Substitutions in a nanobody against a RelE/ParE family toxin

The target is a type II toxin-antitoxin system RelE/ParE family toxin from Verrucomicrobiae.

Target sequence: MAASVIFHHLVQKDVNGVLRYYADEVVEALAGLFYNALLRSVDRALTNPQHFHFLRDPVRRANIPKFPYHFLYRETPHGIRILVLRHHKRHPLFGMRRK

Starting nanobody, numbered sequentially along the chain: QWQLVESGGGLVQAGGSLRLSCTASGFFFSVLAVGWYRQTAGNEREWVAAINPDGGTKYADSVKGRFTISRDNAKNTVYLQMNSLKPEDTAVYYCAAKVGFGRNFRGNYDYWGQGTPVTVSS

Co-folded model of the target and the binder:
């Protein structure tokens, strides 16, 4: 049985926003680096869901190395569910009502 | 986990048509630019066409007017409709993906499929 990642449907909009910011305001290559870092962090959370600290049980926060963004996720019976991607300085309640 | 899989290749007579599919799994598909490359034995891969997240497309001169690239984000799939096929279109066709919000359709792609062979006979 393979572990799986489930994304809240608004996470795609969260990711699009960050990628467009980097591509438009800096350079497309940086958007690619962010995307790869995001995917590696998701893989790490999936491989060991308890690796990252709780923000608020059962929700954990995974920082994306070298970028000022993190995602919030919770463990599921078959893997993890990612709730939100946000900037470190985003309002702390942003995405907290996503299930 | 992160996979691109091509399908739809085969044998077809010159003047015929084929539709190739590239299905992505394990990605945020809607942020990806997807491109098609082709390769004959002993040669480097040749860029064929690409589609950006916003639906913008670009084609190599050798296929303009004959090939159409499109996407269906609900199915995580990009299609290459190949019409008016010529023997020189014979190749292994690869799909490739990257994050692509810019206009660099031919830039380095990070993710690659295994390829689907297309043979166009006289």

All structures and binding effects described here are computed, and none has been measured.

Step 1. The substitution V31I adds a methylene group to a CDR1 valine that rests against target L19 and Y35. The variant is predicted to bind more weakly than the starting design, which remains the reference. It has no reliable bound position, so its contacts are unknown. One possible reading is that valine already fills the available space.

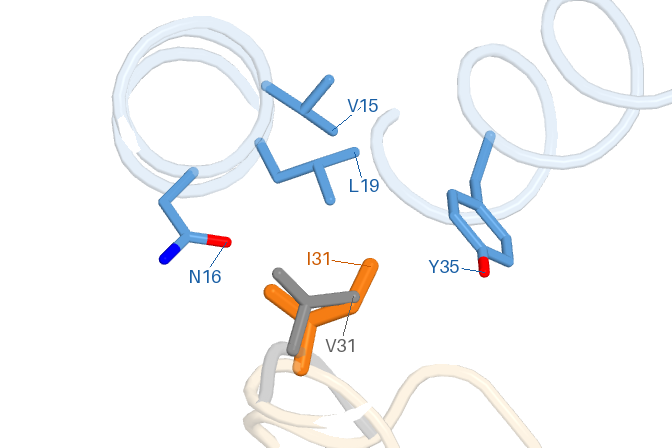
V31I beside target V15, N16, L19 and Y35, with the old side chain in gray, the new one in orange and the target's residues in blue. These views use one predicted model apiece and draw its polar contacts as dashes; the discussion ignores those that don't recur across predictions.

Step 2. G26N places an amide side chain at a CDR1 position where glycine makes no consistent contact with the target. The predicted effect is positive, and the variant becomes the reference. Binder N26 forms a hydrogen bond with target Y35, while binder F28 loses its packing against that tyrosine. The gain may come from giving an unused position a polar partner.

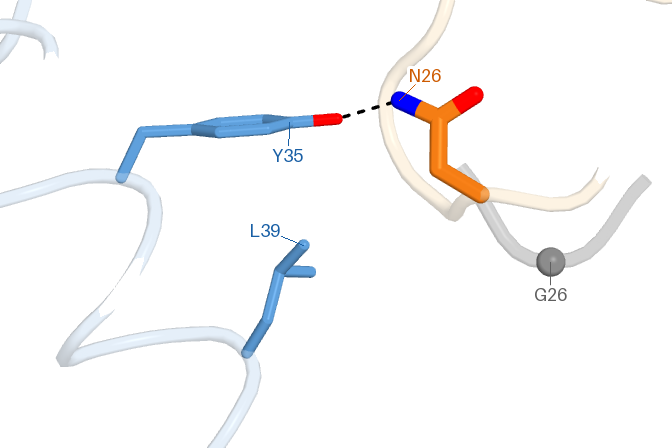
G26N with target Y35 and L39.

Step 3. In CDR1, S30 forms a hydrogen bond with target Q12, and S30I replaces it with a branched hydrocarbon. The result is far inferior by the score and is set aside. No dependable complex emerges. Isoleucine plausibly puts too much nonpolar bulk beside the polar glutamine.

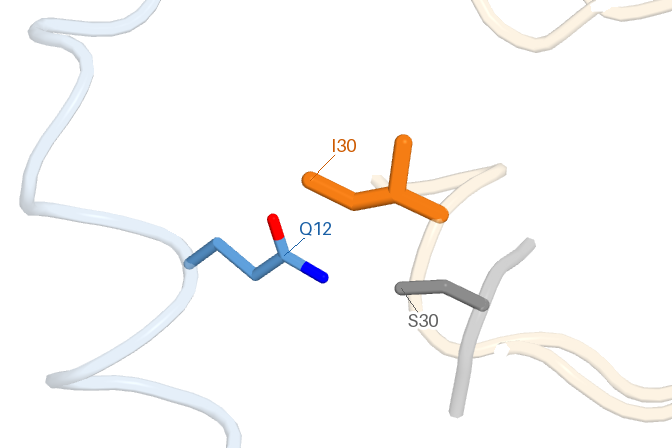
S30I with target Q12.

Step 4. F101S removes a CDR3 ring that lies against target L19 and R20. This is expected to hurt, so the reference keeps F101. The serine makes a hydrogen bond through its backbone to target E28, and binder F28 regains contact with target Y35. These additions apparently do not repay the loss of a ring that can cover both a leucine and the long side chain of an arginine.

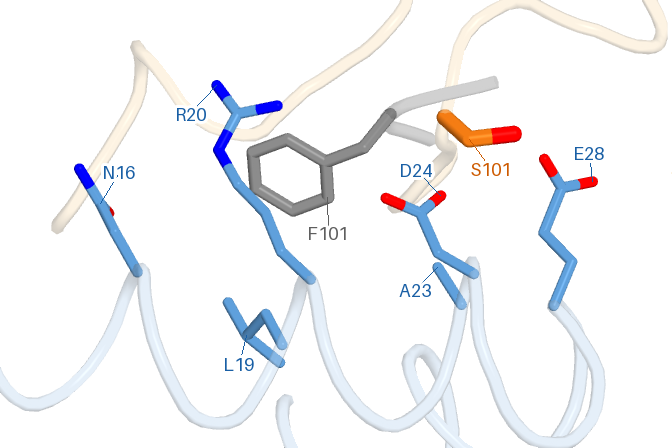
F101S among target N16, L19, R20, A23, D24 and E28.

Step 5. V99N puts a polar amide in place of a CDR3 valine that contacts target L19, A31, G32 and Y35. The variant is predicted to bind much more weakly, and valine stays. The nanobody can no longer be placed with confidence. Burying an amide on this largely nonpolar patch would probably strip it of water without offering good hydrogen bonds in return.

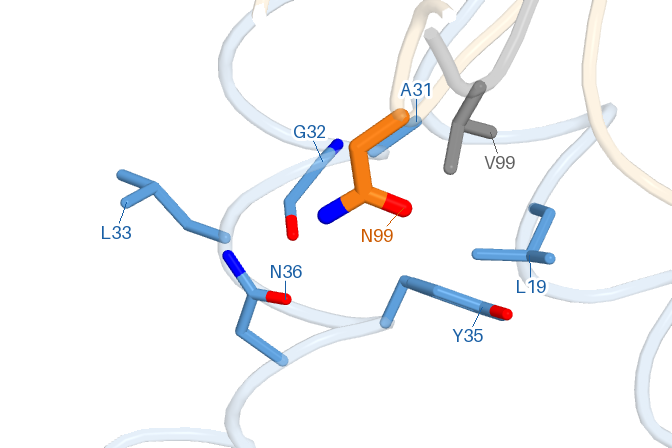
V99N, laid onto the earlier design's pose, with target L19, A31, G32, L33, Y35 and N36.

Step 6. F28Y adds a hydroxyl to the CDR1 phenylalanine, which in the reference sits among target F7, V11, V15 and L38. The predicted effect is strongly negative, and the substitution is dropped. How the variant would sit on the target is uncertain. All those neighbours are hydrophobic, so the hydroxyl may find neither room nor a partner.

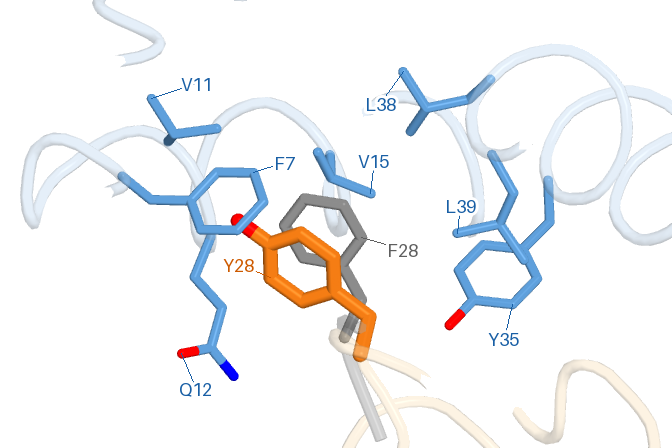
F28Y with target residues including F7, V11, V15 and L38.

Step 7. S30L exchanges the CDR1 serine, and its hydrogen bond to target Q12, for leucine. It is expected to hurt greatly, leaving the reference unchanged. As with isoleucine, there is no trustworthy bound structure. The two side chains branch at different points yet fare alike, which suggests that their shared size or nonpolar character is the difficulty.

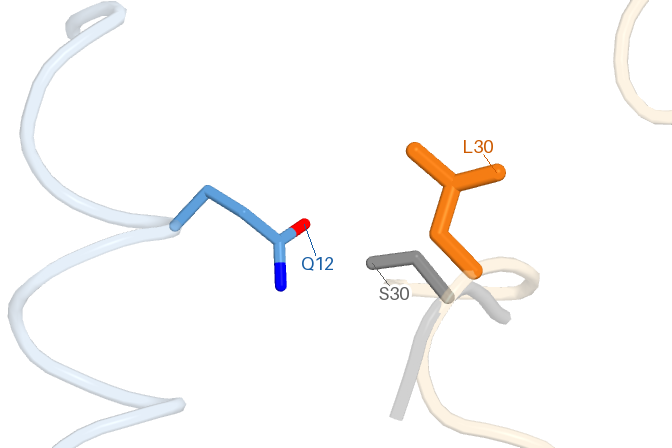
S30L next to target Q12.

Step 8. F28M swaps the rigid CDR1 ring touching target F7, V11, V15 and L38 for a flexible, unbranched chain. By the score the variant is inferior, and it is not kept. Methionine contacts target V15 and Y35 but not F7, V11 or L38. The backbone hydrogen bond from binder F27 to target Y35 also disappears, as does the salt bridge between binder K98 and target E28. Hydrophobicity alone seems insufficient here, and shape probably matters too.

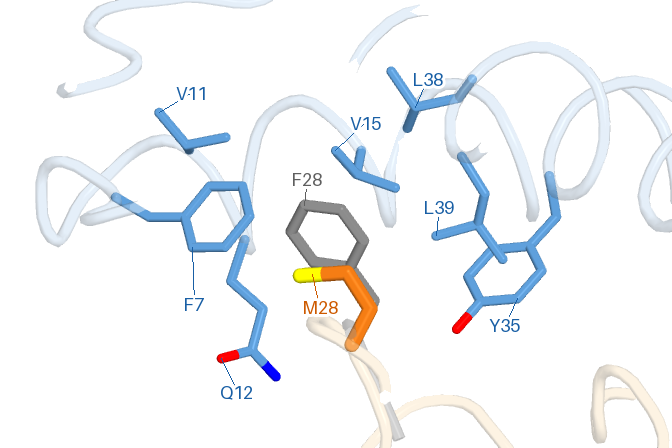
F28M with target residues including F7, V11, V15, Y35 and L38.

Step 9. F101Q replaces the CDR3 ring on target L19 and R20 with glutamine. Its predicted effect is large and negative, so phenylalanine is retained. No bound arrangement is well supported. Together with serine, this points to a preference for a nonpolar surface at position 101, although the contacts do not explain why glutamine costs more.

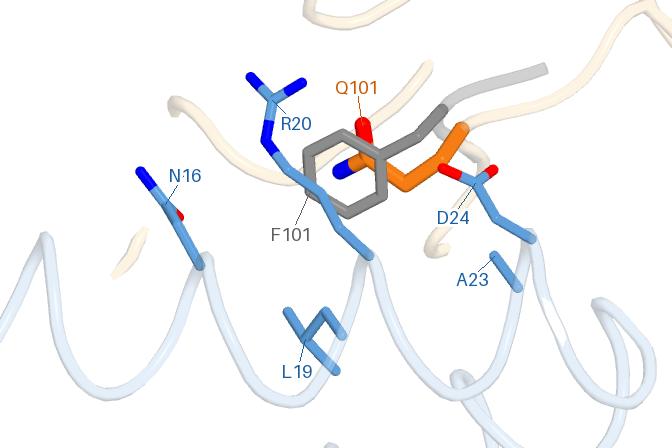
F101Q among target N16, L19, R20, A23 and D24.

Step 10. G100K introduces a long, positively charged side chain in CDR3, where glycine only grazes target E28. The variant proves far inferior by the score and is discarded. A salt bridge to the glutamate is conceivable, but there is no reliable complex to show one. The loop may need glycine's small size or backbone freedom to position its neighbours V99 and F101.

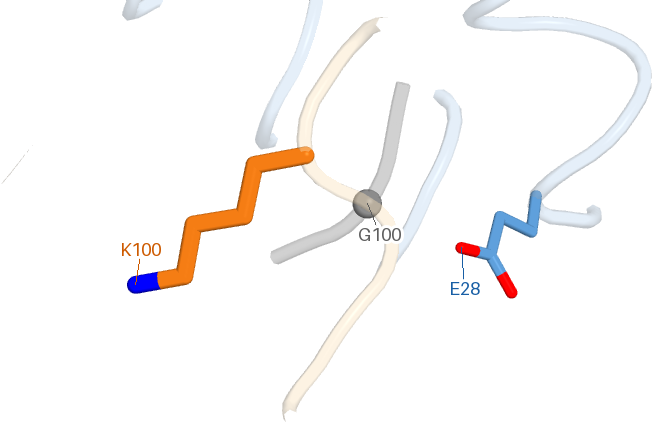
G100K with target E28.

Step 11. L32V shortens a CDR1 leucine that leans on target Y35. Compared with the reference, which stands, this nanobody is predicted to bind far more weakly. Its placement on the target is unresolved. Valine is still hydrophobic, but it branches closer to the backbone and may fail to reach the tyrosine ring.

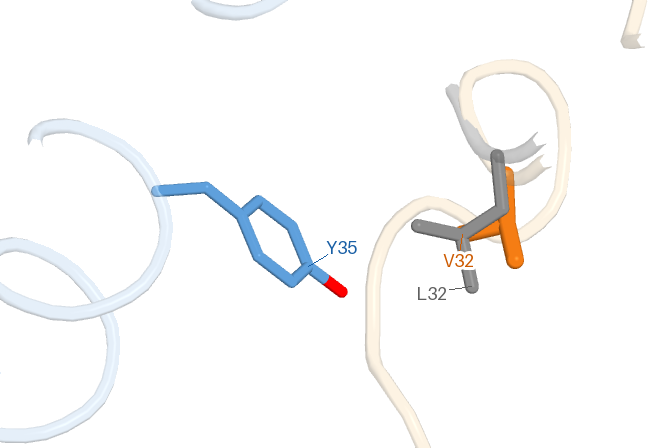
L32V beside target Y35.

Step 12. F28V puts a small, branched side chain where the CDR1 phenylalanine meets target F7, V11, V15 and L38. The variant is predicted to bind much more tightly and becomes the reference, now carrying G26N and F28V. Binder V28 contacts target F7, Q12, V15 and Y35, and its backbone forms a hydrogen bond with Y35. Binder N26 gives up its bond to Y35 to lie against target V5 and bond to that residue's backbone, while binder F27 leaves target V5 and F7. The backbone of framework residue Q1 gains a hydrogen bond to target D43. Compact valine seems to let the loop settle in a way that the longer phenylalanine, tyrosine and methionine do not.

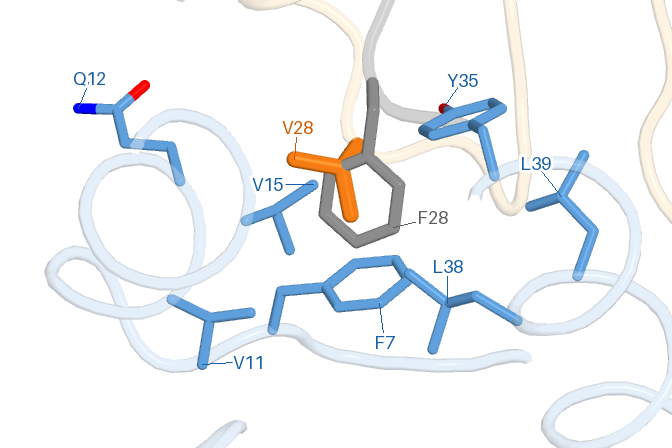
F28V with target residues including F7, Q12, V15 and Y35.

Step 13. S30G removes the CDR1 side chain that hydrogen-bonds to target Q12. The substitution is expected to help and joins the reference. Glycine makes only a glancing contact with Q12, so no new interaction accounts for the gain. The serine's bond is evidently dispensable in this setting. Read alongside isoleucine and leucine, the result suggests that small size or backbone flexibility is what counts at position 30.

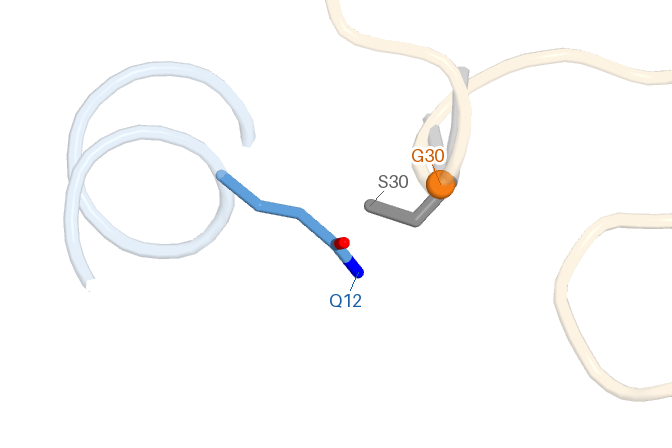
S30G with target Q12.

Step 14. Y111M replaces a CDR3 tyrosine that lies against target Y35 and L39 and forms a hydrogen bond with target N36. The predicted effect is sharply negative, and tyrosine stays. The variant has no convincing bound position. Methionine offers nonpolar surface but lacks both the flat ring and the hydroxyl, and either loss could be responsible.

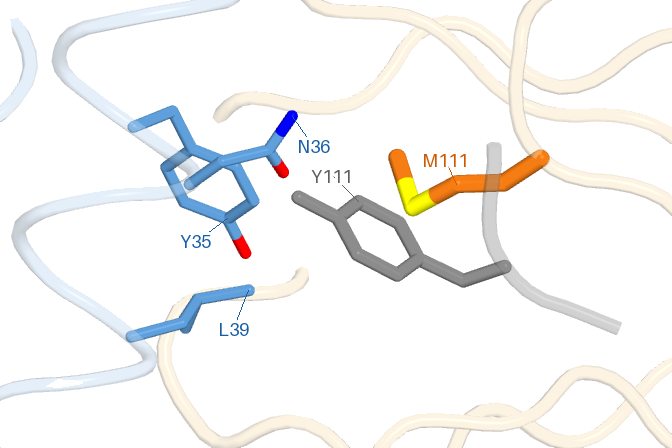
Y111M with target Y35, N36 and L39.

Step 15. V28F restores the original CDR1 ring, now with G30 present, in place of a valine that contacts target F7, Q12 and V15 and bonds through its backbone to Y35. This is expected to hurt considerably, so V28 is kept. The ring returns to target F7, V11, V15 and L38. Binder N26 switches from target V5 back to Y35, and binder Q1 loses its bond to target D43. Binder W2 and F27 gain contacts with target L39 and F7, respectively, but these do not compensate. The reversal supports the inference that position 28 governs how the surrounding residues sit.

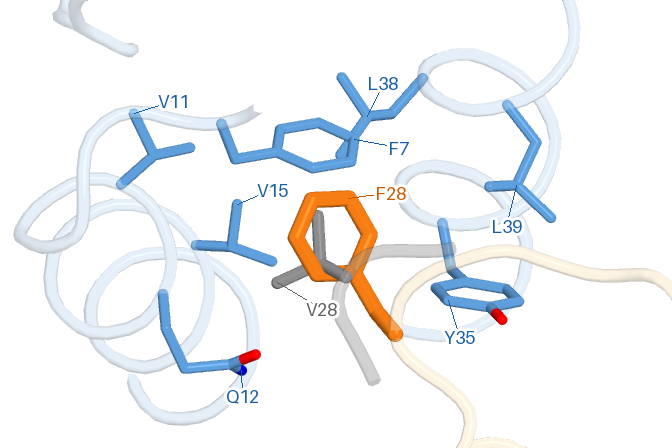
V28F with target residues including F7, V11, Q12, V15, Y35 and L38.

Step 16. Y111R substitutes arginine for the CDR3 tyrosine that contacts target Y35 and L39 and bonds to N36. The variant is greatly inferior by the score, and the reference is unchanged. Its contacts cannot be assigned with confidence. Arginine can donate hydrogen bonds, but its charge probably suits the nonpolar surface poorly. With methionine also unfavorable, this site may need tyrosine's combination of aromatic shape and polar tip.

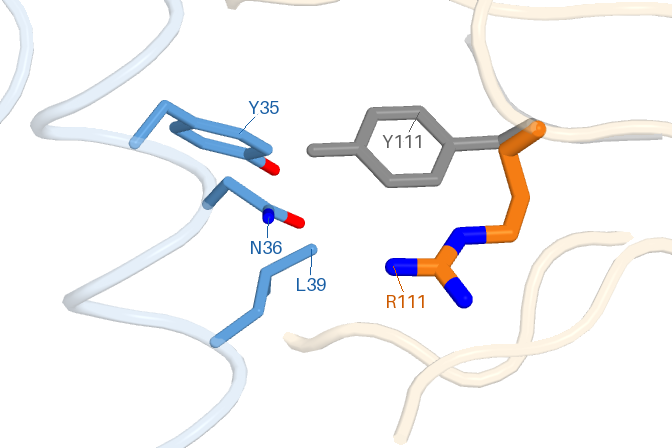
Y111R, laid onto the earlier design's pose, with target Y35, N36 and L39.

The best design overall is the reference from step 13, which carries G26N, F28V and S30G, all in CDR1. It is predicted to bind much more tightly than the starting nanobody, and its interface is modelled with confidence.

Final sequence: QWQLVESGGGLVQAGGSLRLSCTASNFVFGVLAVGWYRQTAGNEREWVAAINPDGGTKYADSVKGRFTISRDNAKNTVYLQMNSLKPEDTAVYYCAAKVGFGRNFRGNYDYWGQGTPVTVSS

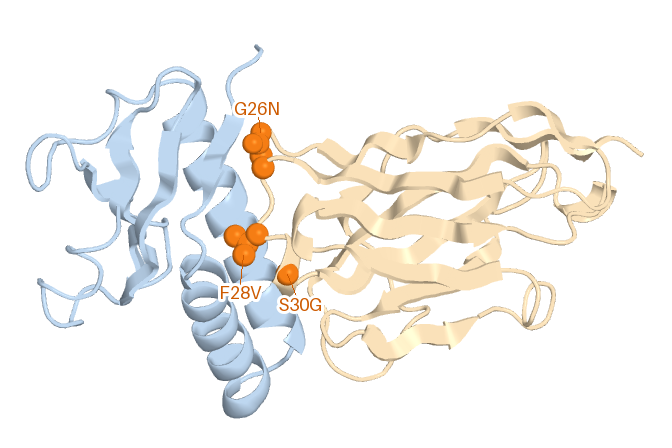
The whole final complex, with the target in pale blue, the binder in pale orange and the side chains that differ from the start as orange spheres.

The predictions favor a binder that covers the largely nonpolar helical surface around target V15, L19, Y35 and L39 and reaches the strand bearing V5 and F7. Target Y35 is central, meeting binder F27, V28, V31, L32, V99 and Y111. In CDR1, the favored residues are asparagine at 26 for a hydrogen bond to the target backbone, compact valine at 28, glycine at 30, valine at 31 and the longer leucine at 32. In CDR3, they are nonpolar valine at 99, glycine at 100, phenylalanine at 101 against target L19, R20, A23, E28 and A31, and tyrosine at 111 for both packing and a hydrogen bond to target N36. Binder Q1 and F27 also contact the target, but their preferences are untested.

The predictions disfavor long or aromatic side chains at binder position 28, bulky hydrophobic ones at 30, polar replacements at 99 and 101, lysine at 100, and methionine or arginine at 111. Even a single carbon added at 31 or removed at 32 is expected to hurt, so side chains on this surface appear to need a close match in size and shape as well as in chemistry.